Side-chain replacements in a nanobody against TabA

The surface that this nanobody covered on the bacterial biofilm protein TabA was made mainly of strand edges and neighboring loops, with the end of a helix to one side. All structures and binding outcomes here were computed from modeled complexes, and none was measured.

Target sequence: MFLSDLTSWRARTPVLPQAVARALAALETRALDTLPPGRYPLDEEGMFLLIQELVTRPLADSRPEAHRDHADIQIVLAGRERFGMAAPDAALAPVDDLLATRDIAFYPTPTREWFVDLQPGQLAIFYPGDLHRPCVAVDAPAPVRKAVVKIHRRLLGL

Starting nanobody: QVQLVESGGGLVQPGGSLRLSCAASGIIFSDYAPGWYRQAPGKQRELVARSFSTDIGMYADSVKGRFTISRDNDKSTVYLQMNSLKPEDTAVYYCNINKIEGGIVSPDGSWGQGTQVTVSS

A model of the two together, with the target as the first chain:
């Protein structure tokens, strides 16, 4: 897991995986505010961009999740989003395992969950196996526009 | 097949008001999140507002406090009330409609043909 933003991430390049840095650099040539909700290719196999618009929900209505094959770069573009986060826990069994079909599994609430609130331009990176609970309302349910970059684990040497 | 009929564009003086309408047919309107985009000459298209429900809308920073999105599910119509118009609001305004499921707007929405708004003295 790693926290940054769109304006300062380059200072962190020496401690970022090269594929993450390439993905963030590729976003600088995209006018993210102009893209409708959708799935967009990036210039490299194993990477793609999702643009999402959604209404955040109470914590109890969001499920912790993890991916096996991709890392997520979660970037808030408009509004605010709370993320629950936890380290991988081999003892925590999924309540809904869709890894084979959708590269996602859902989990019960982790015992040592952290929270972060992202504002426009801020981002969080979740590597394969990292537990994250997205779409949580900071206060009341509210609209969010975000970008999600998916990076295949093979580009990360995993 | 979704059909979208836009109306309400025109020429207005700075400080004036316009109300855009977009009527949809062929869908259950309450399952959708209608919105408005605009494209000014020489610029890329940008989101103006999206209606997630009768109570929840999202706005571009440049229009907050001046524009209000609203909807009438019974008439399958979304509205954009534009107040305190400025010359920089001059653009073609496009109705856009996407399905919404579980609070998340689906990709691959439908678009109207656009209606011109011109703010000029």

Numbering runs sequentially along each chain, without an antibody scheme. At the start, binder CDR2 lay over target E53 to V55, P143 and R145. In CDR3, binder G103 and V105 made backbone hydrogen bonds with target V55 and E53, while framework Q44 and W111 rested against target T34 and P36. Each design was built on the current lead, initially this starting sequence, and compared with it.

1. G102N likely made the nanobody neither a tighter nor a looser binder. In CDR3, glycine had hydrogen-bonded through the backbone to target R57, whereas asparagine only grazed that residue. Losing the bond carried no evident cost, and the starting sequence remained the current lead.

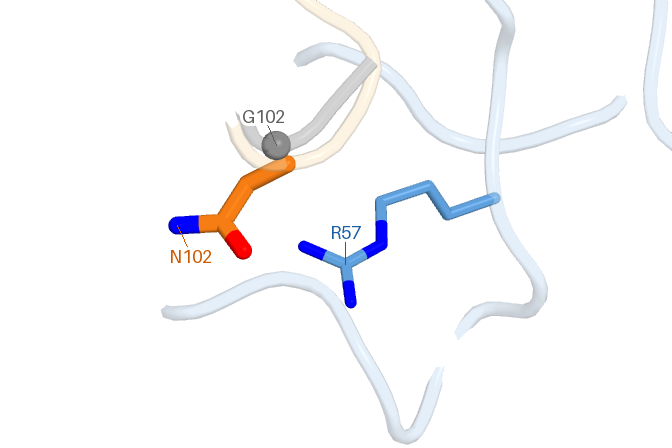
G102N near target R57, with the old side chain in gray, the new one in orange and the target's residues in blue. Each close-up shows one of several predicted models, with close polar atoms joined by dashes; only those that persist from model to model count as bonds in the text.

2. F52N was likely a major setback for binding. The CDR2 phenylalanine had lain against target E53, L54, V55 and P143, and with asparagine the complex could not be modeled reliably. A small polar amide probably could not replace a ring covering so much nonpolar surface.

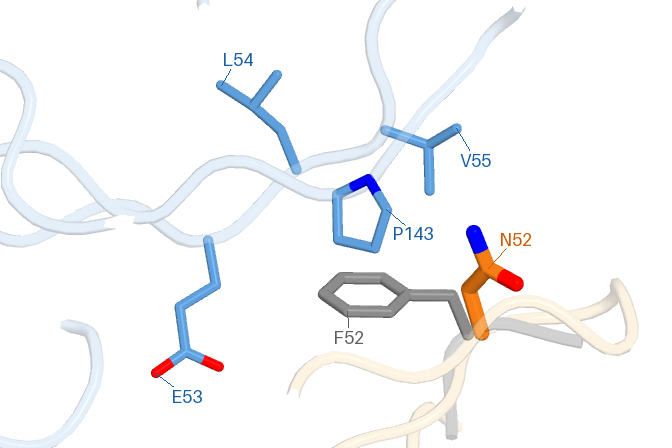
F52N laid onto the earlier design's pose, with target E53, L54, V55 and P143.

3. The modeled complex suggested that G102Q did not change binding. Glutamine gave up the backbone bond to target R57 and found no lasting partner, so in this setting the bond again seemed dispensable. The current lead stood.

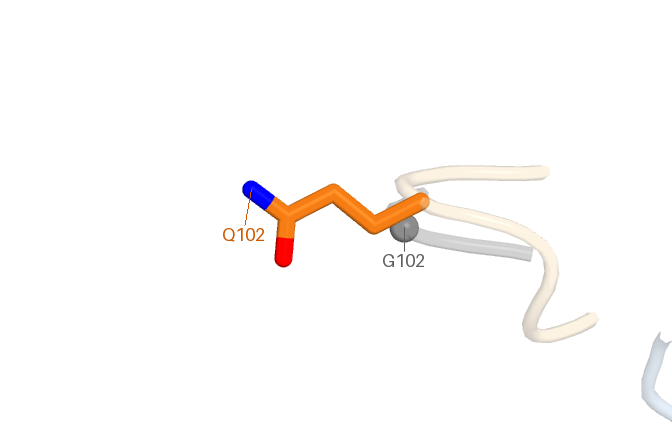
G102Q, with no target residue near enough to be drawn.

4. The next replacement modeled was R50F, and it appeared to impair binding severely. The CDR2 arginine had rested against target E53 and formed a salt bridge with it, while the variant had no dependable placement. Phenylalanine offers a carboxylate neither charge nor a hydrogen-bond donor, which may explain the loss.

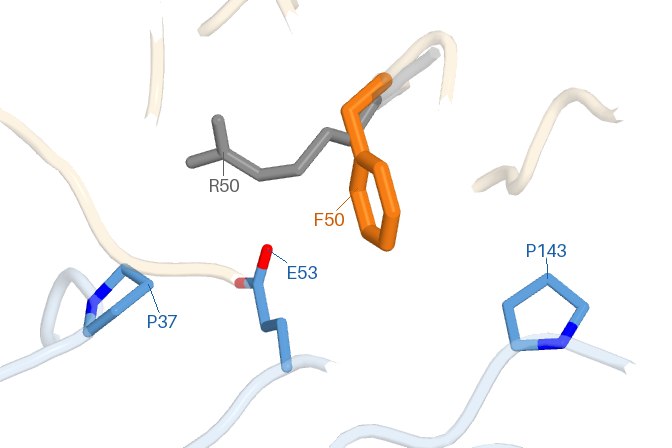
R50F laid onto the earlier design's pose, with target P37, E53 and P143.

5. With I104E and P107F together in CDR3, predicted affinity increased. Glutamate kept isoleucine's contact with target L54 and added a hydrogen bond to target Q52. Proline had only brushed target P37 and G38, but phenylalanine spread across both and reached target R39, L50 and Q52. Either replacement might have contributed, and both entered the new current lead.

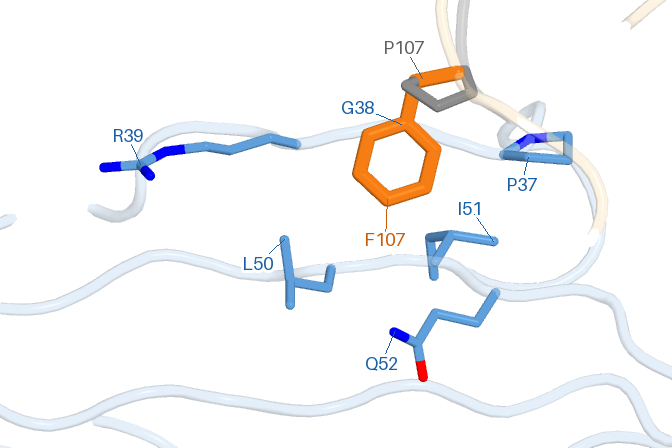
P107F with target P37, G38, R39, L50, I51 and Q52.

6. G102N, tried on this new background, likely made the nanobody a tighter binder. Asparagine kept glycine's backbone bond to target R57, while binder E104 lost its hydrogen bond to target Q52. These contacts did not explain the gain, but the contrast with design 1 suggested that a replacement's effect can depend on its neighbors. N102 was carried forward.

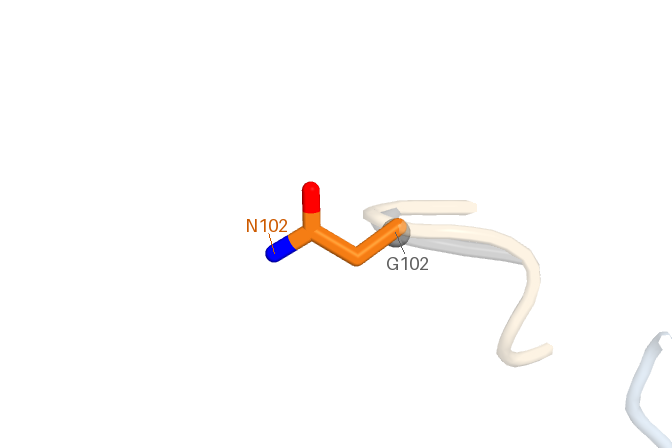
G102N on the new background, with no target residue close enough to be shown.

7. E104I was likely a wash. In the current lead, glutamate lay against target L54 and formed a salt bridge with target R57, whereas isoleucine only skimmed target E53 and L54. The glutamate's contacts thus seemed to count for little, pointing to F107 as the likelier source of the gain in design 5. E104 stayed.

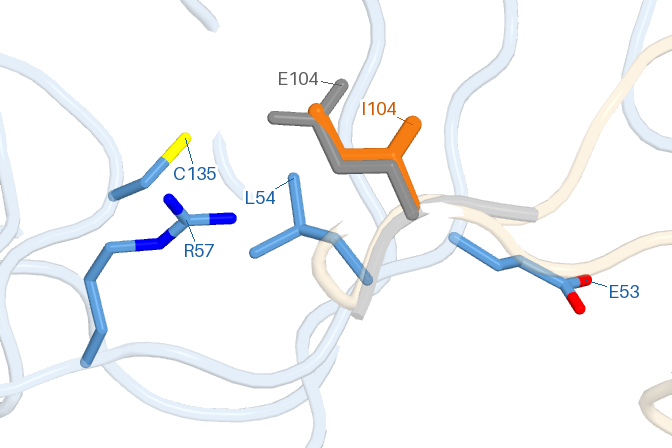
E104I with target E53, L54, R57 and C135.

8. The modeled complex suggested that F107N loosened binding. Asparagine stayed against target P37 and G38 and hydrogen-bonded to the G38 backbone, but it no longer reached target L50 or Q52. One new polar bond apparently did not repay the surface that the ring had covered, and F107 was kept.

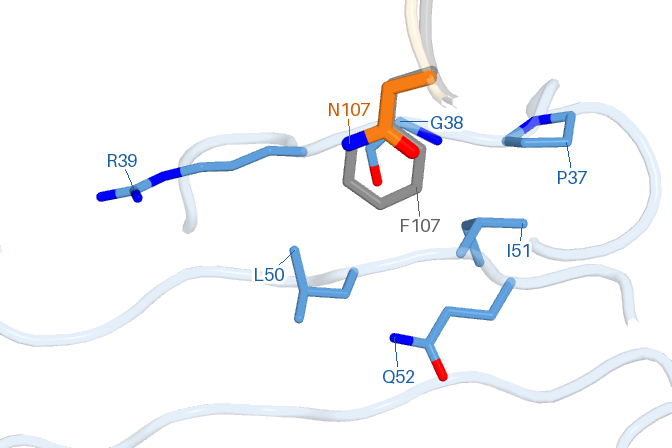
F107N with target P37, G38, R39, L50, I51 and Q52.

9. When F52W was modeled, it appeared to impair binding severely. Tryptophan met the same target residues as phenylalanine: E53, L54, V55 and P143. Elsewhere, however, binder I56 left target V55 and binder Q44 no longer nestled against target T34. The larger ring system may have disturbed how the nanobody sat, so being aromatic was not enough.

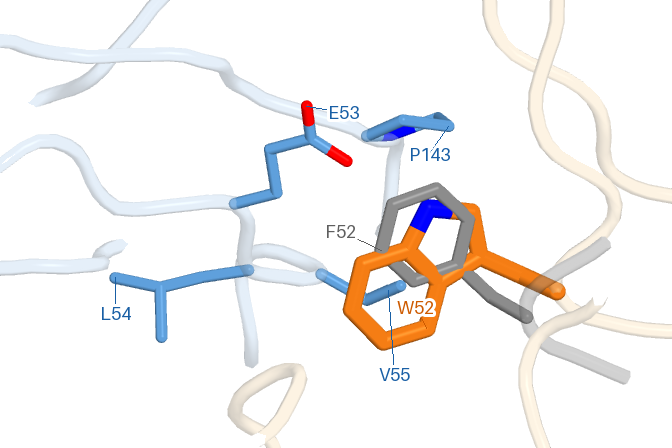
F52W with target E53, L54, V55 and P143.

10. The N98R variant's predicted affinity increased. This CDR3 asparagine had made only glancing contact with target P37, whereas arginine lay against the proline and hydrogen-bonded to its backbone. A long side chain with donors at its tip plausibly suited both the nonpolar ring and the backbone carbonyl. This design became the current lead.

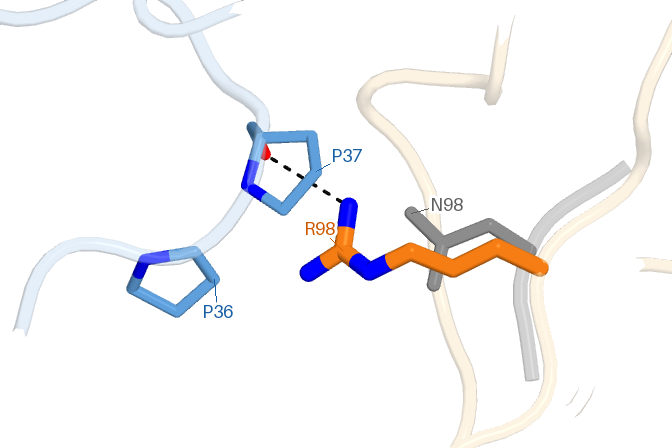
N98R with target P36 and P37.

11. S53N with F107P likely made the nanobody a looser binder. Neither serine nor asparagine at CDR2 position 53 held a consistent target contact. Proline at 107 merely brushed target P37 and G38 and gave up target L50 and Q52. That loss was the more plausible cause, although the two replacements were not separated, and neither was kept.

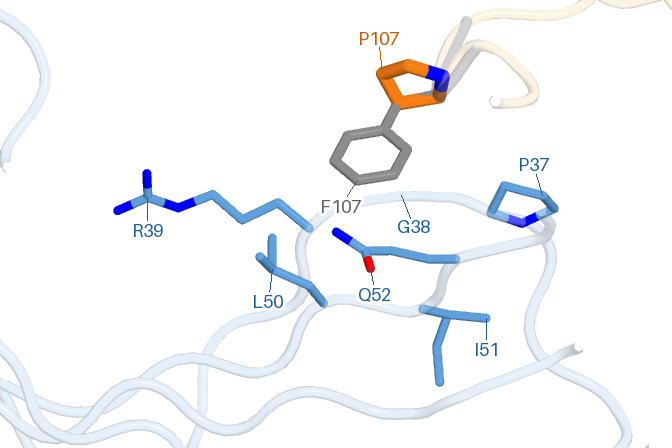
F107P with target P37, G38, R39, L50, I51 and Q52.

12. F52Y with G57Y, both in CDR2, was likely a wash. Tyrosine at 52 kept target E53, V55 and P143 and added a hydrogen bond to E53, but lost target L54. Tyrosine at 57, like glycine, scarcely met target P143. Binder M58 traded target E53 for A78 and V144. A single ring at 52 seemed acceptable, at least in this pairing, but the current lead stood.

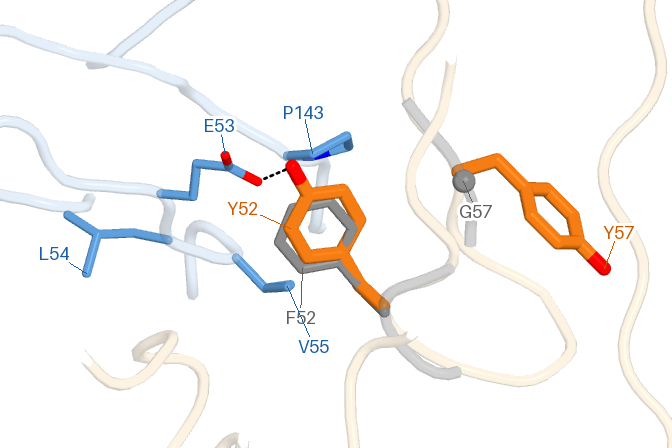
F52Y and G57Y with target E53, L54, V55 and P143.

13. The modeled complex suggested that F107V loosened binding. Valine covered target P37 and G38 but fell short of target L50 and Q52, and binder W111 lost contact with target P36. Since nonpolar valine and polar asparagine both fared worse than phenylalanine, reach probably mattered here more than polarity.

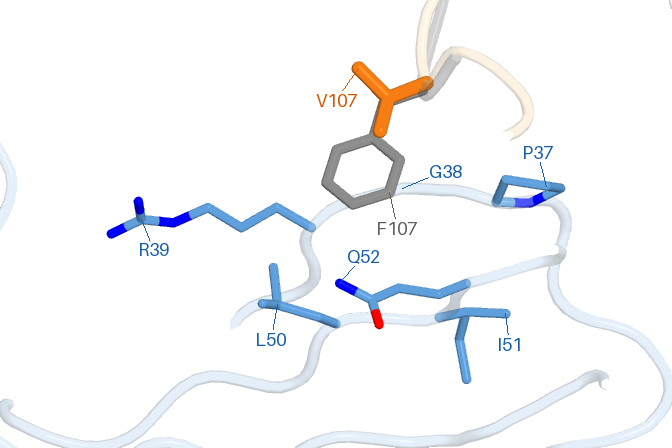
F107V with target P37, G38, R39, L50, I51 and Q52.

14. R50G and N102L were modeled together, and they appeared to impair binding severely. No trustworthy complex emerged to show contacts in place of the R50 salt bridge to target E53 and the N102 backbone bond to target R57. Given design 4, removing the arginine could have been enough, but leucine's share remained unknown.

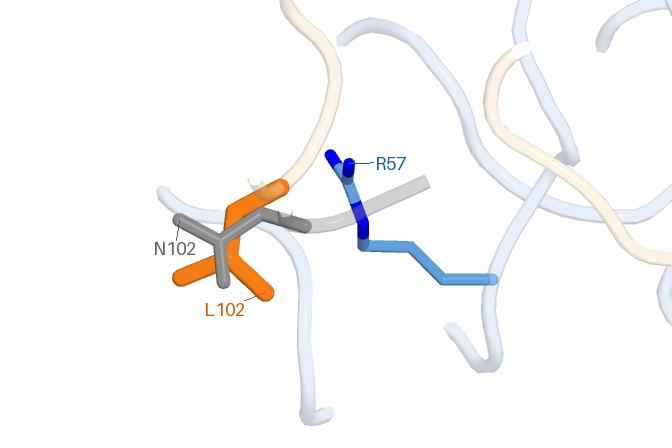
N102L laid onto the earlier design's pose, with target R57.

15. With E104D and S106P, predicted affinity decreased sharply. Glutamate had rested on target L54 and serine had lightly touched target P37, but the variant could not be placed with confidence. Proline restricts the backbone and may have distorted CDR3 beside binder V105, which paired with the target strand. An effect of the shorter aspartate could not be excluded.

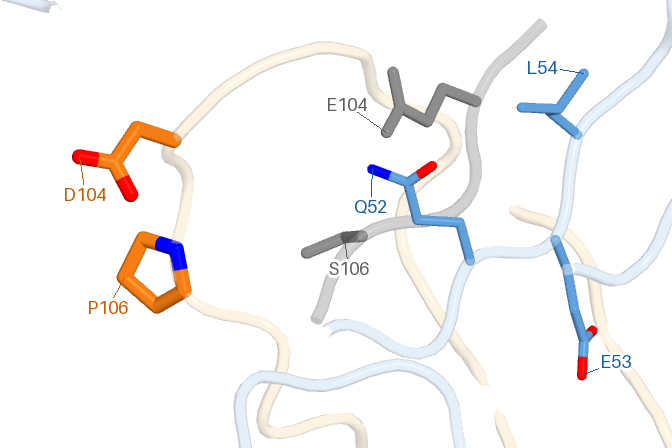
E104D and S106P laid onto the earlier design's pose, with target Q52, E53 and L54.

16. R50W with F107L likely made the nanobody a far looser binder. Tryptophan lay against target E53, L54, V55 and P143 without a salt bridge, and leucine retained only target G38. The nanobody shifted: its F52 left target E53 and its Q44 left target T34, while its Y37 met target P37 and E53 and its R45 met target P36. The new contacts apparently did not compensate, and either replacement could have been responsible.

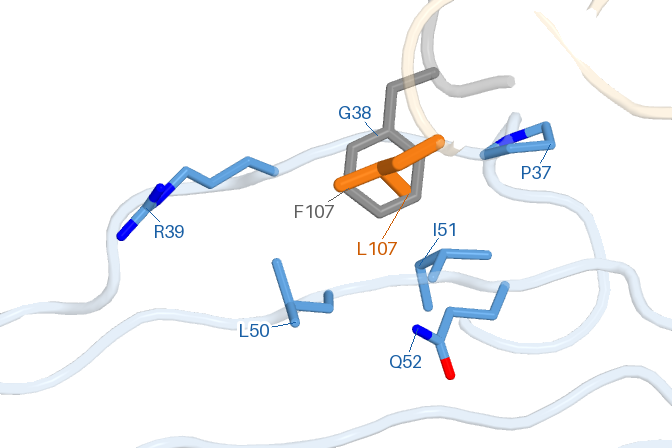
F107L with target P37, G38, R39, L50, I51 and Q52.

17. R50H was likely a setback. Histidine touched target P37 and E53 and hydrogen-bonded to E53, but the salt bridge was gone. Contact with target T34 passed from binder Q44 to binder E46 and L47. The loss was milder than with phenylalanine, suggesting that a hydrogen bond partly substituted for the charge pair. R50 was retained.

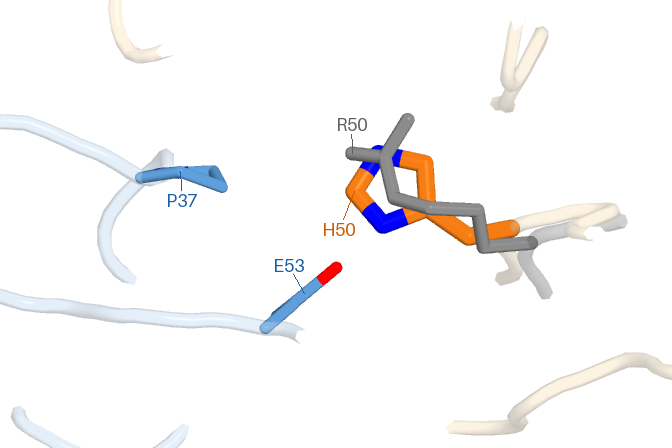
R50H with target P37 and E53.

The best overall was design 10, carrying N98R, G102N, I104E and P107F. Its interface was modeled with confidence, and it was predicted to bind far better than the starting nanobody.

Final nanobody: QVQLVESGGGLVQPGGSLRLSCAASGIIFSDYAPGWYRQAPGKQRELVARSFSTDIGMYADSVKGRFTISRDNDKSTVYLQMNSLKPEDTAVYYCNIRKIENGEVSFDGSWGQGTQVTVSS

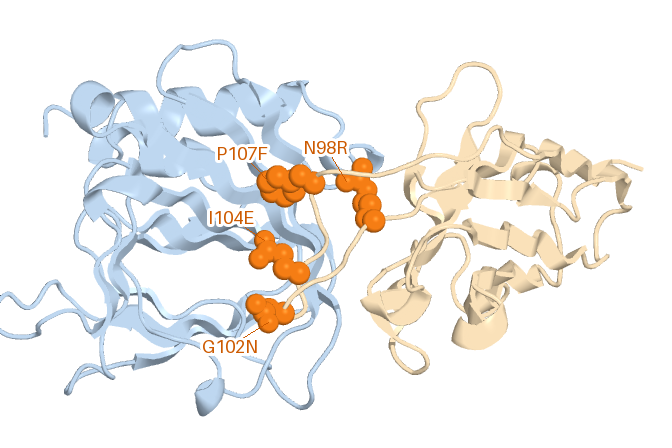
The whole final complex, with the target in pale blue, the binder in pale orange and the side chains that differ from the start as orange spheres.

For this surface of TabA, the predictions favored a positive partner for target E53, supplied by binder R50, and a single aromatic ring at binder 52 over target V55 and P143. They also favored phenylalanine at binder 107, spanning target P37 and G38 through to L50 and Q52, and arginine at binder 98 to reach the target P37 backbone. Around these, the final model retained the backbone pairing of binder G103 and V105 with the target strand, and the contacts of binder Q44, I56, M58 and W111, none of which was itself replaced.

Asparagine at binder 102 was favored only once E104 and F107 were present, and position 104 accepted either glutamate or isoleucine. The predictions argued against giving up the arginine at 50, placing a small polar residue or tryptophan at 52, shortening the side chain at 107, or combining aspartate at 104 with proline at 106.